The target is a DUF5648 domain-containing protein from Aspergillaceae.

Target sequence: MVKYSNLFALITAAFGVTAAAAPTTSPSTPQPIVSLYRAFNPRIHDHFYTTNLAEYTNAVQNLGYSAEQTACRIHSTEQWATVPLYRLYSGSRTDHFYTTSAAERDSALQNSGYSDEGIAGYIYPADSSLRLPGLTPLYRLYSQQVMDHFFTVSQAERDNTIGRLGYYDEGIAGYVFPPE

Starting nanobody, numbered sequentially along the chain: QVQLQESGGGLVMTGGSLRLSCAVSGRNFRLEGAAWFRQAPGKEREFVSGMRWDSGKIYSADSVKDRFTISRDKTKNTVYLQMNSLKPEDTAVYYCAAGVTSLRNSSPDAPITYYWGQGTQVTVSS

Predicted starting complex, target first:
Amino acid sequence: MVKYSNLFALITAAFGVTAAAAPTTSPSTPQPIVSLYRAFNPRIHDHFYTTNLAEYTNAVQNLGYSAEQTACRIHSTEQWATVPLYRLYSGSRTDHFYTTSAAERDSALQNSGYSDEGIAGYIYPADSSLRLPGLTPLYRLYSQQVMDHFFTVSQAERDNTIGRLGYYDEGIAGYVFPPE
Amino acid sequence: QVQLQESGGGLVMTGGSLRLSCAVSGRNFRLEGAAWFRQAPGKEREFVSGMRWDSGKIYSADSVKDRFTISRDKTKNTVYLQMNSLKPEDTAVYYCAAGVTSLRNSSPDAPITYYWGQGTQVTVSS
């Protein structure tokens, strides 16, 4: 492709100020990206994830959950190539379950006693190799013994949960941004 | 299978304009979304603007949303970036990206595959 040829450099000087520029550029990350908070209730053995700080605070203050580290960052609204991360809950299993699969969601609703709790956020699908800057796998793990789904971006946490806590590796739920 | 061909980069003075194009070609694909990213020297590649293909819904980084406009031509499978009021900090290699599904997979869970273009240099002289 032939582009416009040489242009003379334009020199513009602001009067009177010579200071080393602090790094003040806003990061141009895909927006909006928000924290996905993680909490754990040891009495019912349930991991709970939400981007909604008020919901998280209520779970921790009133519903028996303990705050844990932020799980990751995800989009709060649909982006150019994201899919919904559905949230489901079963009172009989005391389990929050998250999936991007509409088929898996529908089966859980129809066959496994889960209730639909809407969309937790928007993430990039697990089924393609992604070279988008800053994305990392969100691993999904499940224990049939305690009926708990656990999600983490940490390989160390995943490996410990499989090896020491007896969870099964259910693969990558999707691609997300790591916590701050 | 799917190829992205970028064009429209070059050298421009501060305050000027450029229009980038990215043509998506291939067989048996449905375009789900397209986006522009950029990478300045010594920095990470960053999102600029993107759109959902069918609905036309647009997403833009705050730093460019008043100056850059993404658009598309559905008949040519081409995404555009109109860049106005260019600043030296807009200097970067600009990449298009596309998310596609196979026309041979009608599942609502059909996988999305992402493709990148080779990049086109934009240089804004101060």

All structures and changes in binding described here were predicted by computation, not measured.

The first mutant, p.Tyr59Val in the binder's CDR2, ranked lower than the starting design. Tyr59 had hydrogen-bonded to the target's Glu78 and packed against Glu78, Gln79 and Trp80. Valine lacks both the hydroxyl and the reach of the ring, which may explain why the mutant could not be placed reliably.

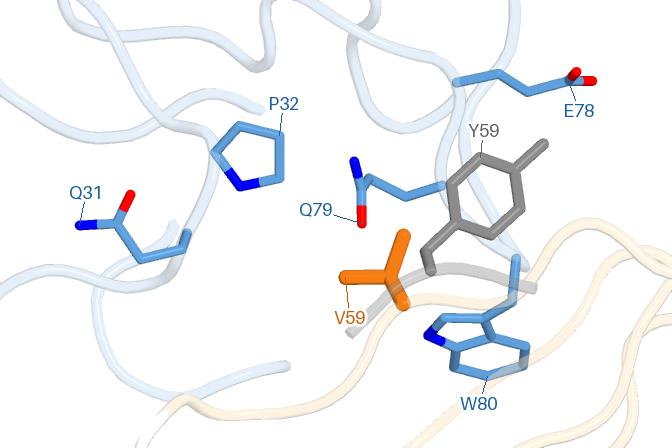
The p.Tyr59Val edit near target Glu78, Gln79 and Trp80, with the old side chain gray, the new one orange and target residues blue. Only one of the repeated predictions is pictured each time, with dashes for its possible hydrogen bonds; the text counts only contacts that most of the models share.

With p.Tyr59Arg, the nanobody was predicted to bind worse. Arginine could in principle pair with the target's Glu78, yet no dependable pose emerged. Length and a complementary charge apparently could not replace the flat ring.

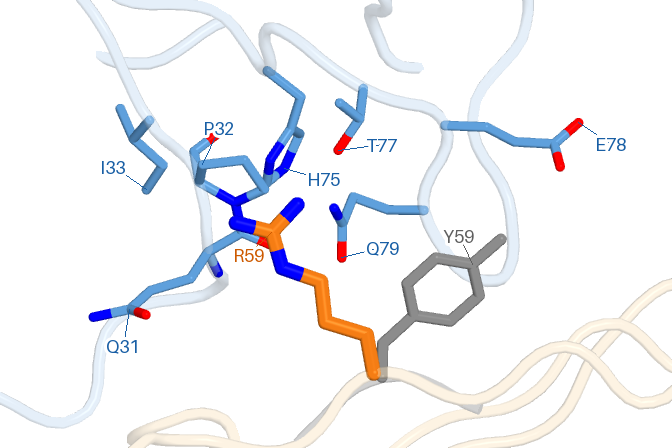
The p.Tyr59Arg edit laid onto the earlier pose, near target Thr77, Glu78 and Gln79.

Pairing p.Met51Leu in CDR2 with p.Tyr114Met in CDR3 gave a lower-ranked mutant. Met51 had only grazed the target's Trp80, whereas Tyr114 lay against Trp80, Ala81, Ser128 and Leu130 and hydrogen-bonded to the Ala81 backbone. Losing that ring is the likelier cause, but the edits were not separated and the new pose was uncertain.

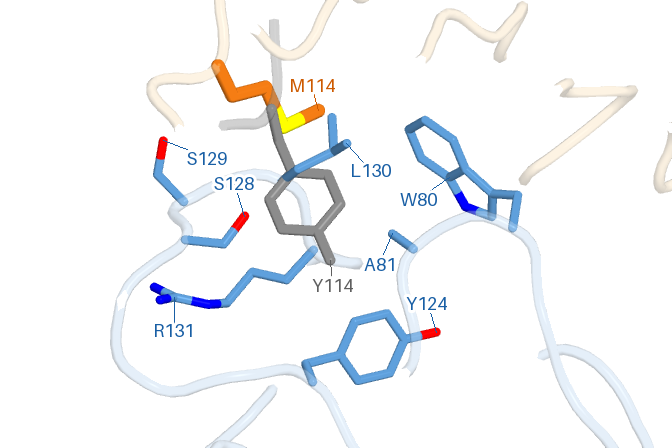
The p.Tyr114Met edit near target Trp80, Ala81, Ser128 and Leu130.

The mutant carrying p.Arg52Ala, p.Tyr59Gly and p.Thr113Gly ranked lower. The binder's Arg52 had formed a salt bridge with the target's Glu78, packed on Trp80 and hydrogen-bonded to the backbone of Gln79 and Thr82. Thr113 in CDR3 had no lasting contact. Stripping both CDR2 side chains plausibly removed the grip on this target loop, and no clear docking remained.

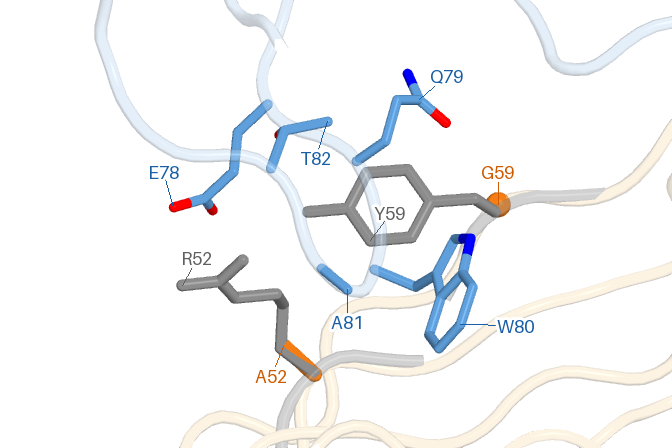
The p.Arg52Ala and p.Tyr59Gly edits laid onto the earlier pose, near target Glu78, Gln79, Trp80 and Thr82.

For p.Ala35Gly in CDR1, the prediction was worse binding. The alanine's methyl group had rested against the target's Trp80. Glycine may leave a gap there or loosen the binder's backbone, though the pose was too doubtful to tell.

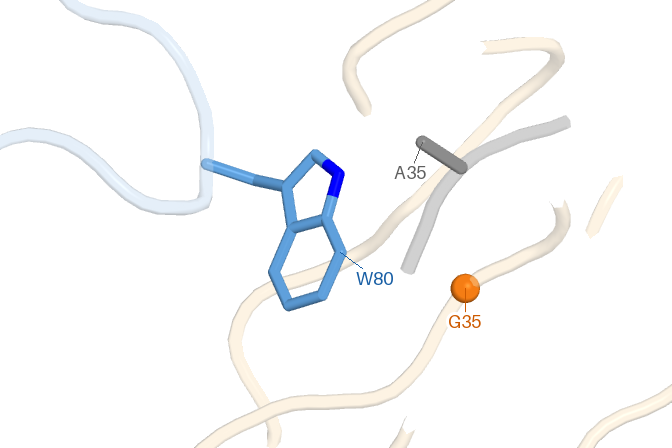
The p.Ala35Gly edit beside target Trp80.

Two CDR3 edits, p.Asp109Phe and p.Tyr114Val, together ranked lower. Asp109 had hydrogen-bonded to the target's Ser101 and to the backbone of Ala102 and Ala103, at the start of a helix where a carboxylate is well suited. Phenylalanine cannot make those bonds, and valine cannot cover Tyr114's patch. With no trustworthy pose, either loss could have been responsible.

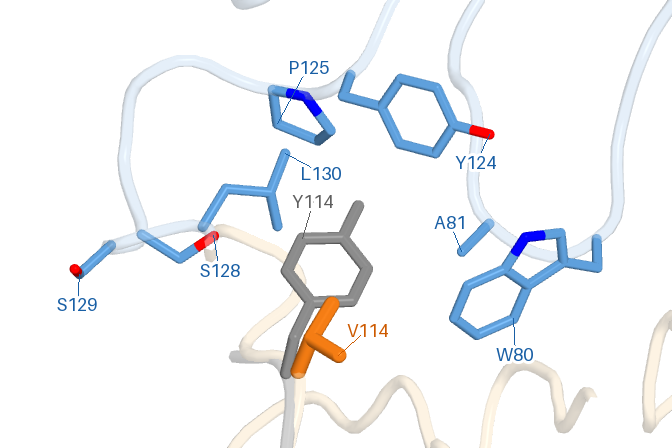
The p.Tyr114Val edit laid onto the earlier pose, near target Trp80, Ala81, Ser128 and Leu130.

On its own, p.Asp109Leu left the ranking about level and was not kept. Leucine gave up the aspartate's hydrogen bonds and found no stable partner, while the binder's Glu44 gained packing on the target's Pro133. The helix contact therefore seemed dispensable in this design.

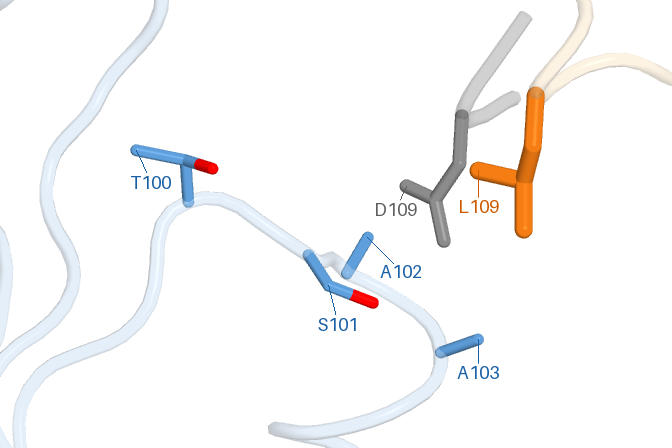
The p.Asp109Leu edit near target Ser101, Ala102 and Ala103.

Combining p.Ser102Pro and p.Leu103Arg in the binder's CDR3 made little difference to predicted binding. Neither position held a contact before or after, although the pose shifted and Glu44 again met the target's Pro133. The starting design remained the running best.

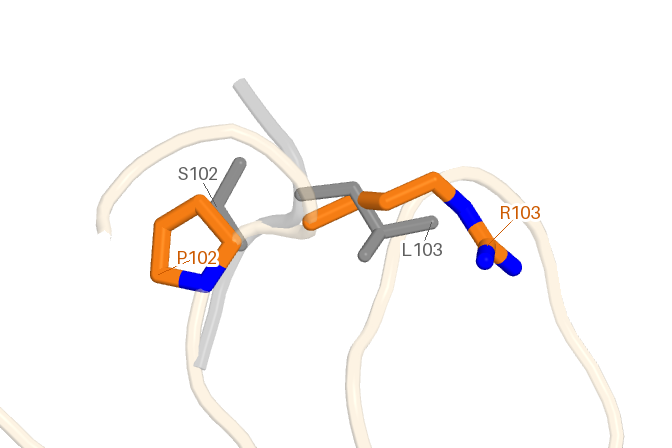
The binder's p.Ser102Pro and p.Leu103Arg edits, with the old binder laid onto the new pose and no target residue close enough to draw.

The CDR1 mutant p.Glu32Lys ranked far higher and became the running best. Neither side chain touched the target consistently. The one new contact, Glu44 on the target's Pro133, had also appeared in two neutral mutants, so contacts did not explain the gain. Reversing the charge might suit a site containing Glu78 and Asp127, but that is conjecture.

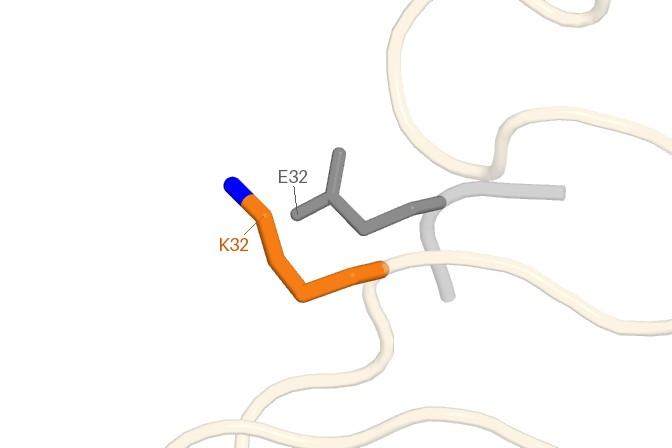
The p.Glu32Lys edit, with no target residue close enough to draw.

Adding p.Ile58Thr in CDR2 gave about the same rank as the running best, and it was set aside. Neither residue engaged the target. Elsewhere, the binder's Ile112 gained a backbone-to-backbone hydrogen bond with the target's Ser129, and the Glu44 contact disappeared.

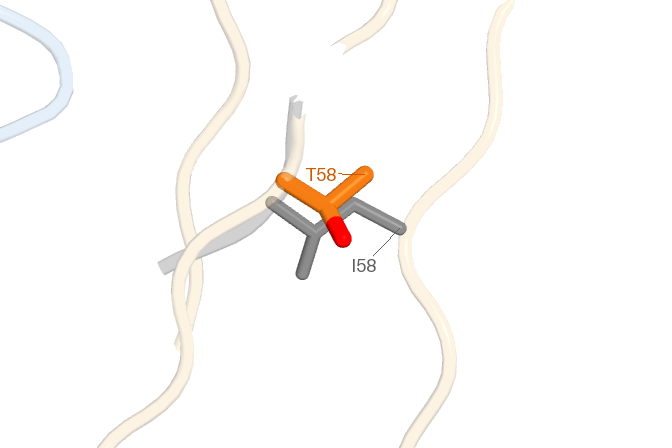
The p.Ile58Thr edit, with no target residue in range.

A mutant with p.Met51Arg, p.Arg52Lys and p.Tyr59Leu was predicted to bind worse. Lys52 kept the salt bridge to the target's Glu78 and the packing on Trp80, but lost arginine's bonds to the Gln79 and Thr82 backbone. Leu59 still touched Gln79 and Trp80 but let go of Glu78. The binder's Arg51 and Ala34 gained backbone hydrogen bonds to Trp80, while Asp109 lost Ser101. The gains apparently did not offset the losses, though no single edit could be blamed.

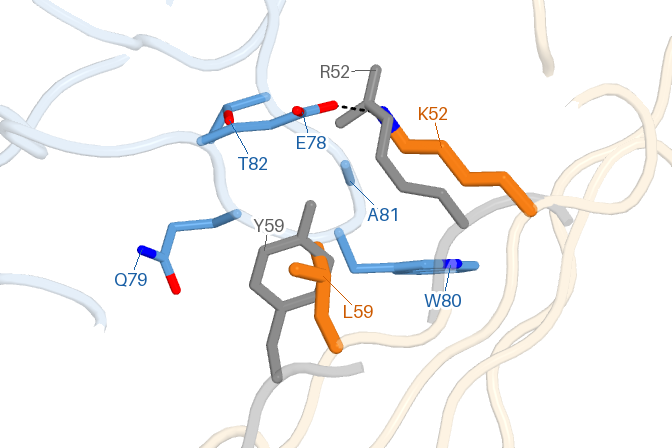
The p.Arg52Lys and p.Tyr59Leu edits near target Glu78, Gln79, Trp80 and Thr82.

Together, p.Gly33Ser in CDR1 and p.Asp54Ser in CDR2 ranked higher, and both joined the running best. Gly33 had merely brushed the target's Trp80, whereas serine packed against it, and the Ile112 bond to Ser129 appeared again. Position 54 made no regular contact either way. Snugger packing or the removal of a negative charge could each have helped.

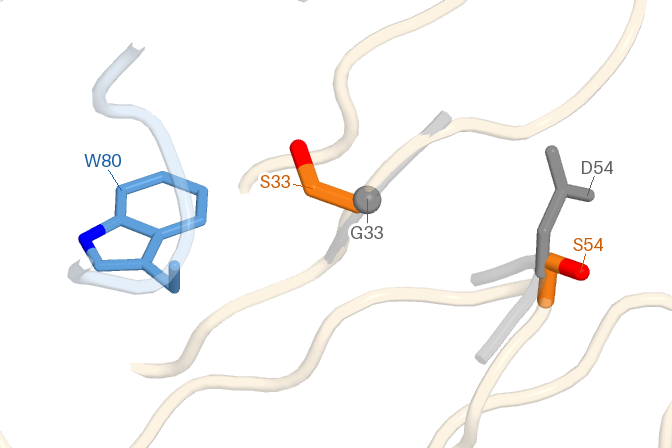
The p.Gly33Ser and p.Asp54Ser edits, with target Trp80.

Predicted binding stayed about the same with p.Ser55Thr, p.Ser102Pro and p.Asn105Asp. None of these binder positions, one in CDR2 and two in CDR3, had a persistent contact before or after. The mutant was not carried forward.

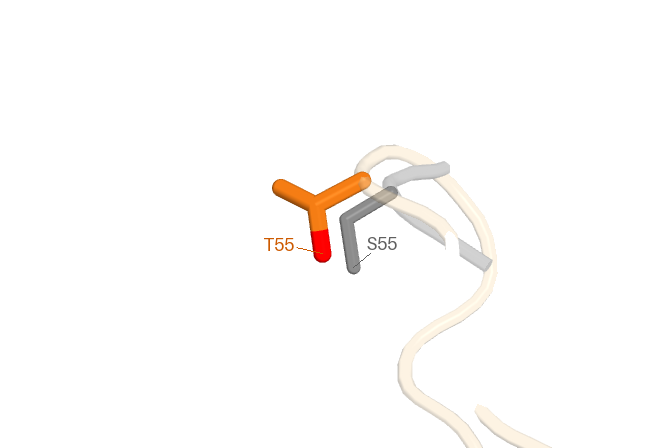
The p.Ser55Thr edit, with no target residue near enough to show.

The p.Tyr59Glu mutant ranked far lower. It exchanged the ring and its hydrogen bond for a negative charge beside the target's Glu78, and its placement became unreliable. Repulsion probably added to the loss of packing.

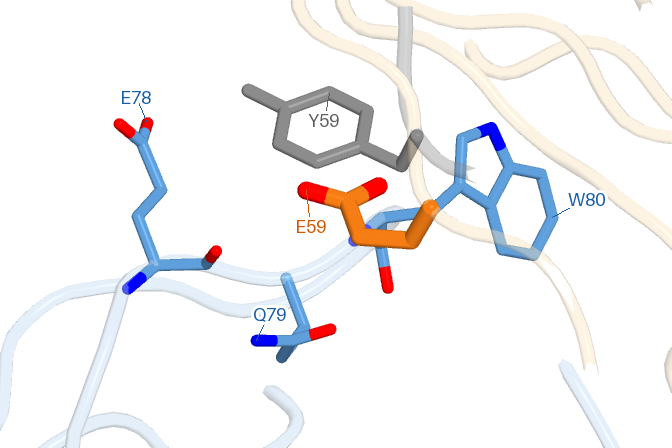
The p.Tyr59Glu edit near target Glu78, Gln79 and Trp80.

With p.Ser55Thr, p.Ile58Thr and p.Ser102Pro, the nanobody was predicted to bind better, and this became the running best. None of the three gained a contact, and the binder's Tyr114 lost its packing on the target's Ala81, so the contacts offered no explanation. Each edit had appeared earlier in a neutral mutant. They may have acted jointly on loop shape, since threonine and proline both restrict the backbone.

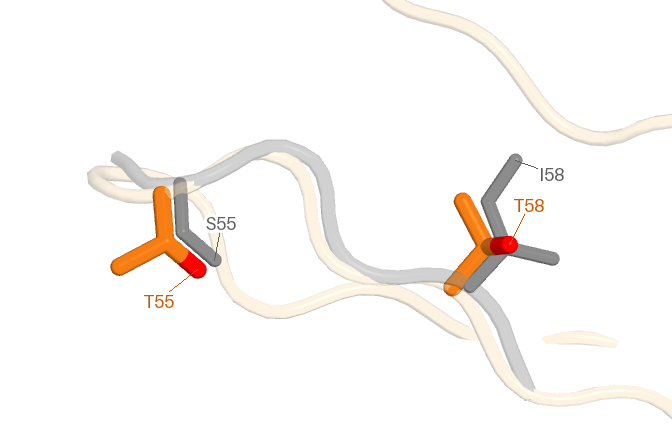
The p.Ser55Thr and p.Ile58Thr edits, with no target residue in range.

In CDR1, p.Asn28Gly ranked about even with the running best and was dropped. Neither asparagine nor glycine held on to the target, consistent with a tolerant position outside the interface.

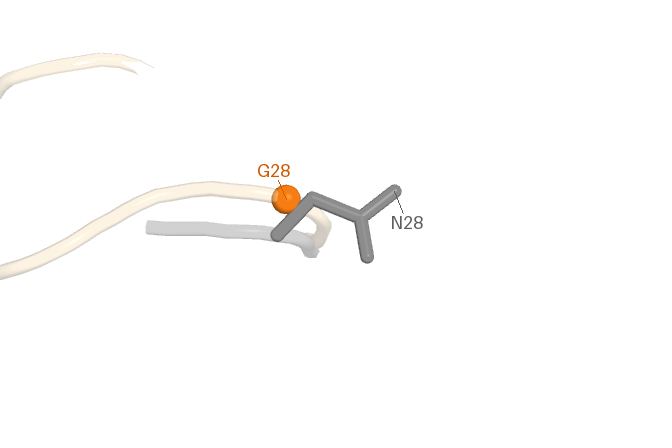
The p.Asn28Gly edit, with no target residue close enough to draw.

The combination of p.Tyr59Gln and p.Ile112Arg was predicted to bind far worse. Glutamine can hydrogen-bond but offers no ring to the target's Gln79 and Trp80. The binder's Ile112 had bonded to Ser129 through its backbone, which arginine could in principle preserve. No convincing pose was found, and the earlier mutants point to Tyr59 without clearing the other edit.

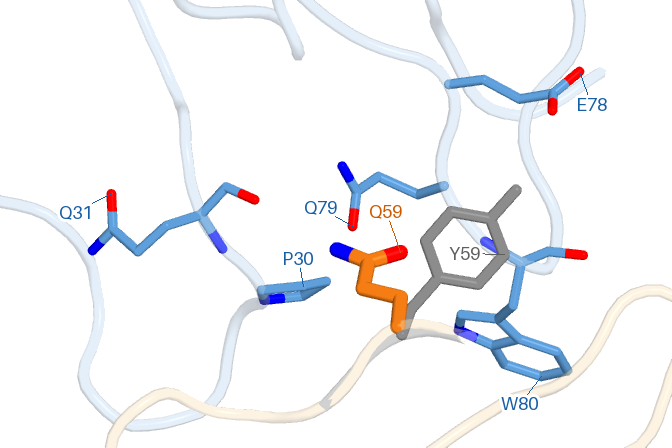
The p.Tyr59Gln edit laid onto the earlier pose, near target Glu78, Gln79 and Trp80.

The p.Asp109Ser mutant ranked lower. Serine lost the hydrogen bonds to the target's Ser101, Ala102 and Ala103 and only skimmed Asp127. The pose shifted, taking the binder's Arg52 off Trp80 and Pro111 off Asp127, while Trp116 gained packing on Leu132. Because leucine had been tolerated here earlier, the cost may reflect this shift or the changed background more than the lost bonds alone.

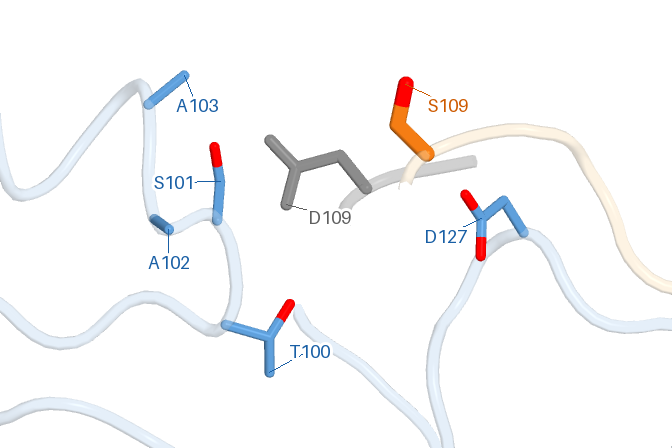
The p.Asp109Ser edit near target Ser101, Ala102, Ala103 and Asp127.

The overall best design carried p.Glu32Lys, p.Gly33Ser, p.Asp54Ser, p.Ser55Thr, p.Ile58Thr and p.Ser102Pro. It ranked far higher than the start, with moderate confidence in its predicted interface.

Final sequence: QVQLQESGGGLVMTGGSLRLSCAVSGRNFRLKSAAWFRQAPGKEREFVSGMRWSTGKTYSADSVKDRFTISRDKTKNTVYLQMNSLKPEDTAVYYCAAGVTPLRNSSPDAPITYYWGQGTQVTVSS

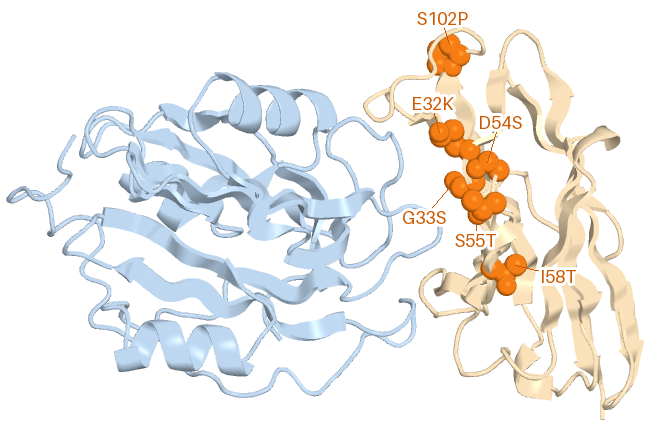
The whole final complex, with the target pale blue, the binder pale orange and side chains that differ from the start as orange spheres.

The predictions favor a binder that surrounds the target's Trp80, with small side chains at Ser33 and Ala35 and aromatic rings at Phe37, Phe47, Tyr59 and Tyr114. At the target's Glu78, they favor Arg52 for its salt bridge and nearby backbone bonds, and Tyr59 for its ring and hydroxyl. CDR3 extends the interface, with Pro111, Ile112 and Tyr114 along the target's Asp127 to Leu130. Asp109 at the target's helix start is the safer choice, though not always required. Away from direct contact, the predictions favor Lys32 and, as a group, Thr55, Thr58 and Pro102.

They argue most strongly against replacing Tyr59, especially with an acid, and also against glycine at position 35. Replacing Arg52 or Tyr114 looks unfavorable too, although those edits were only tried alongside others.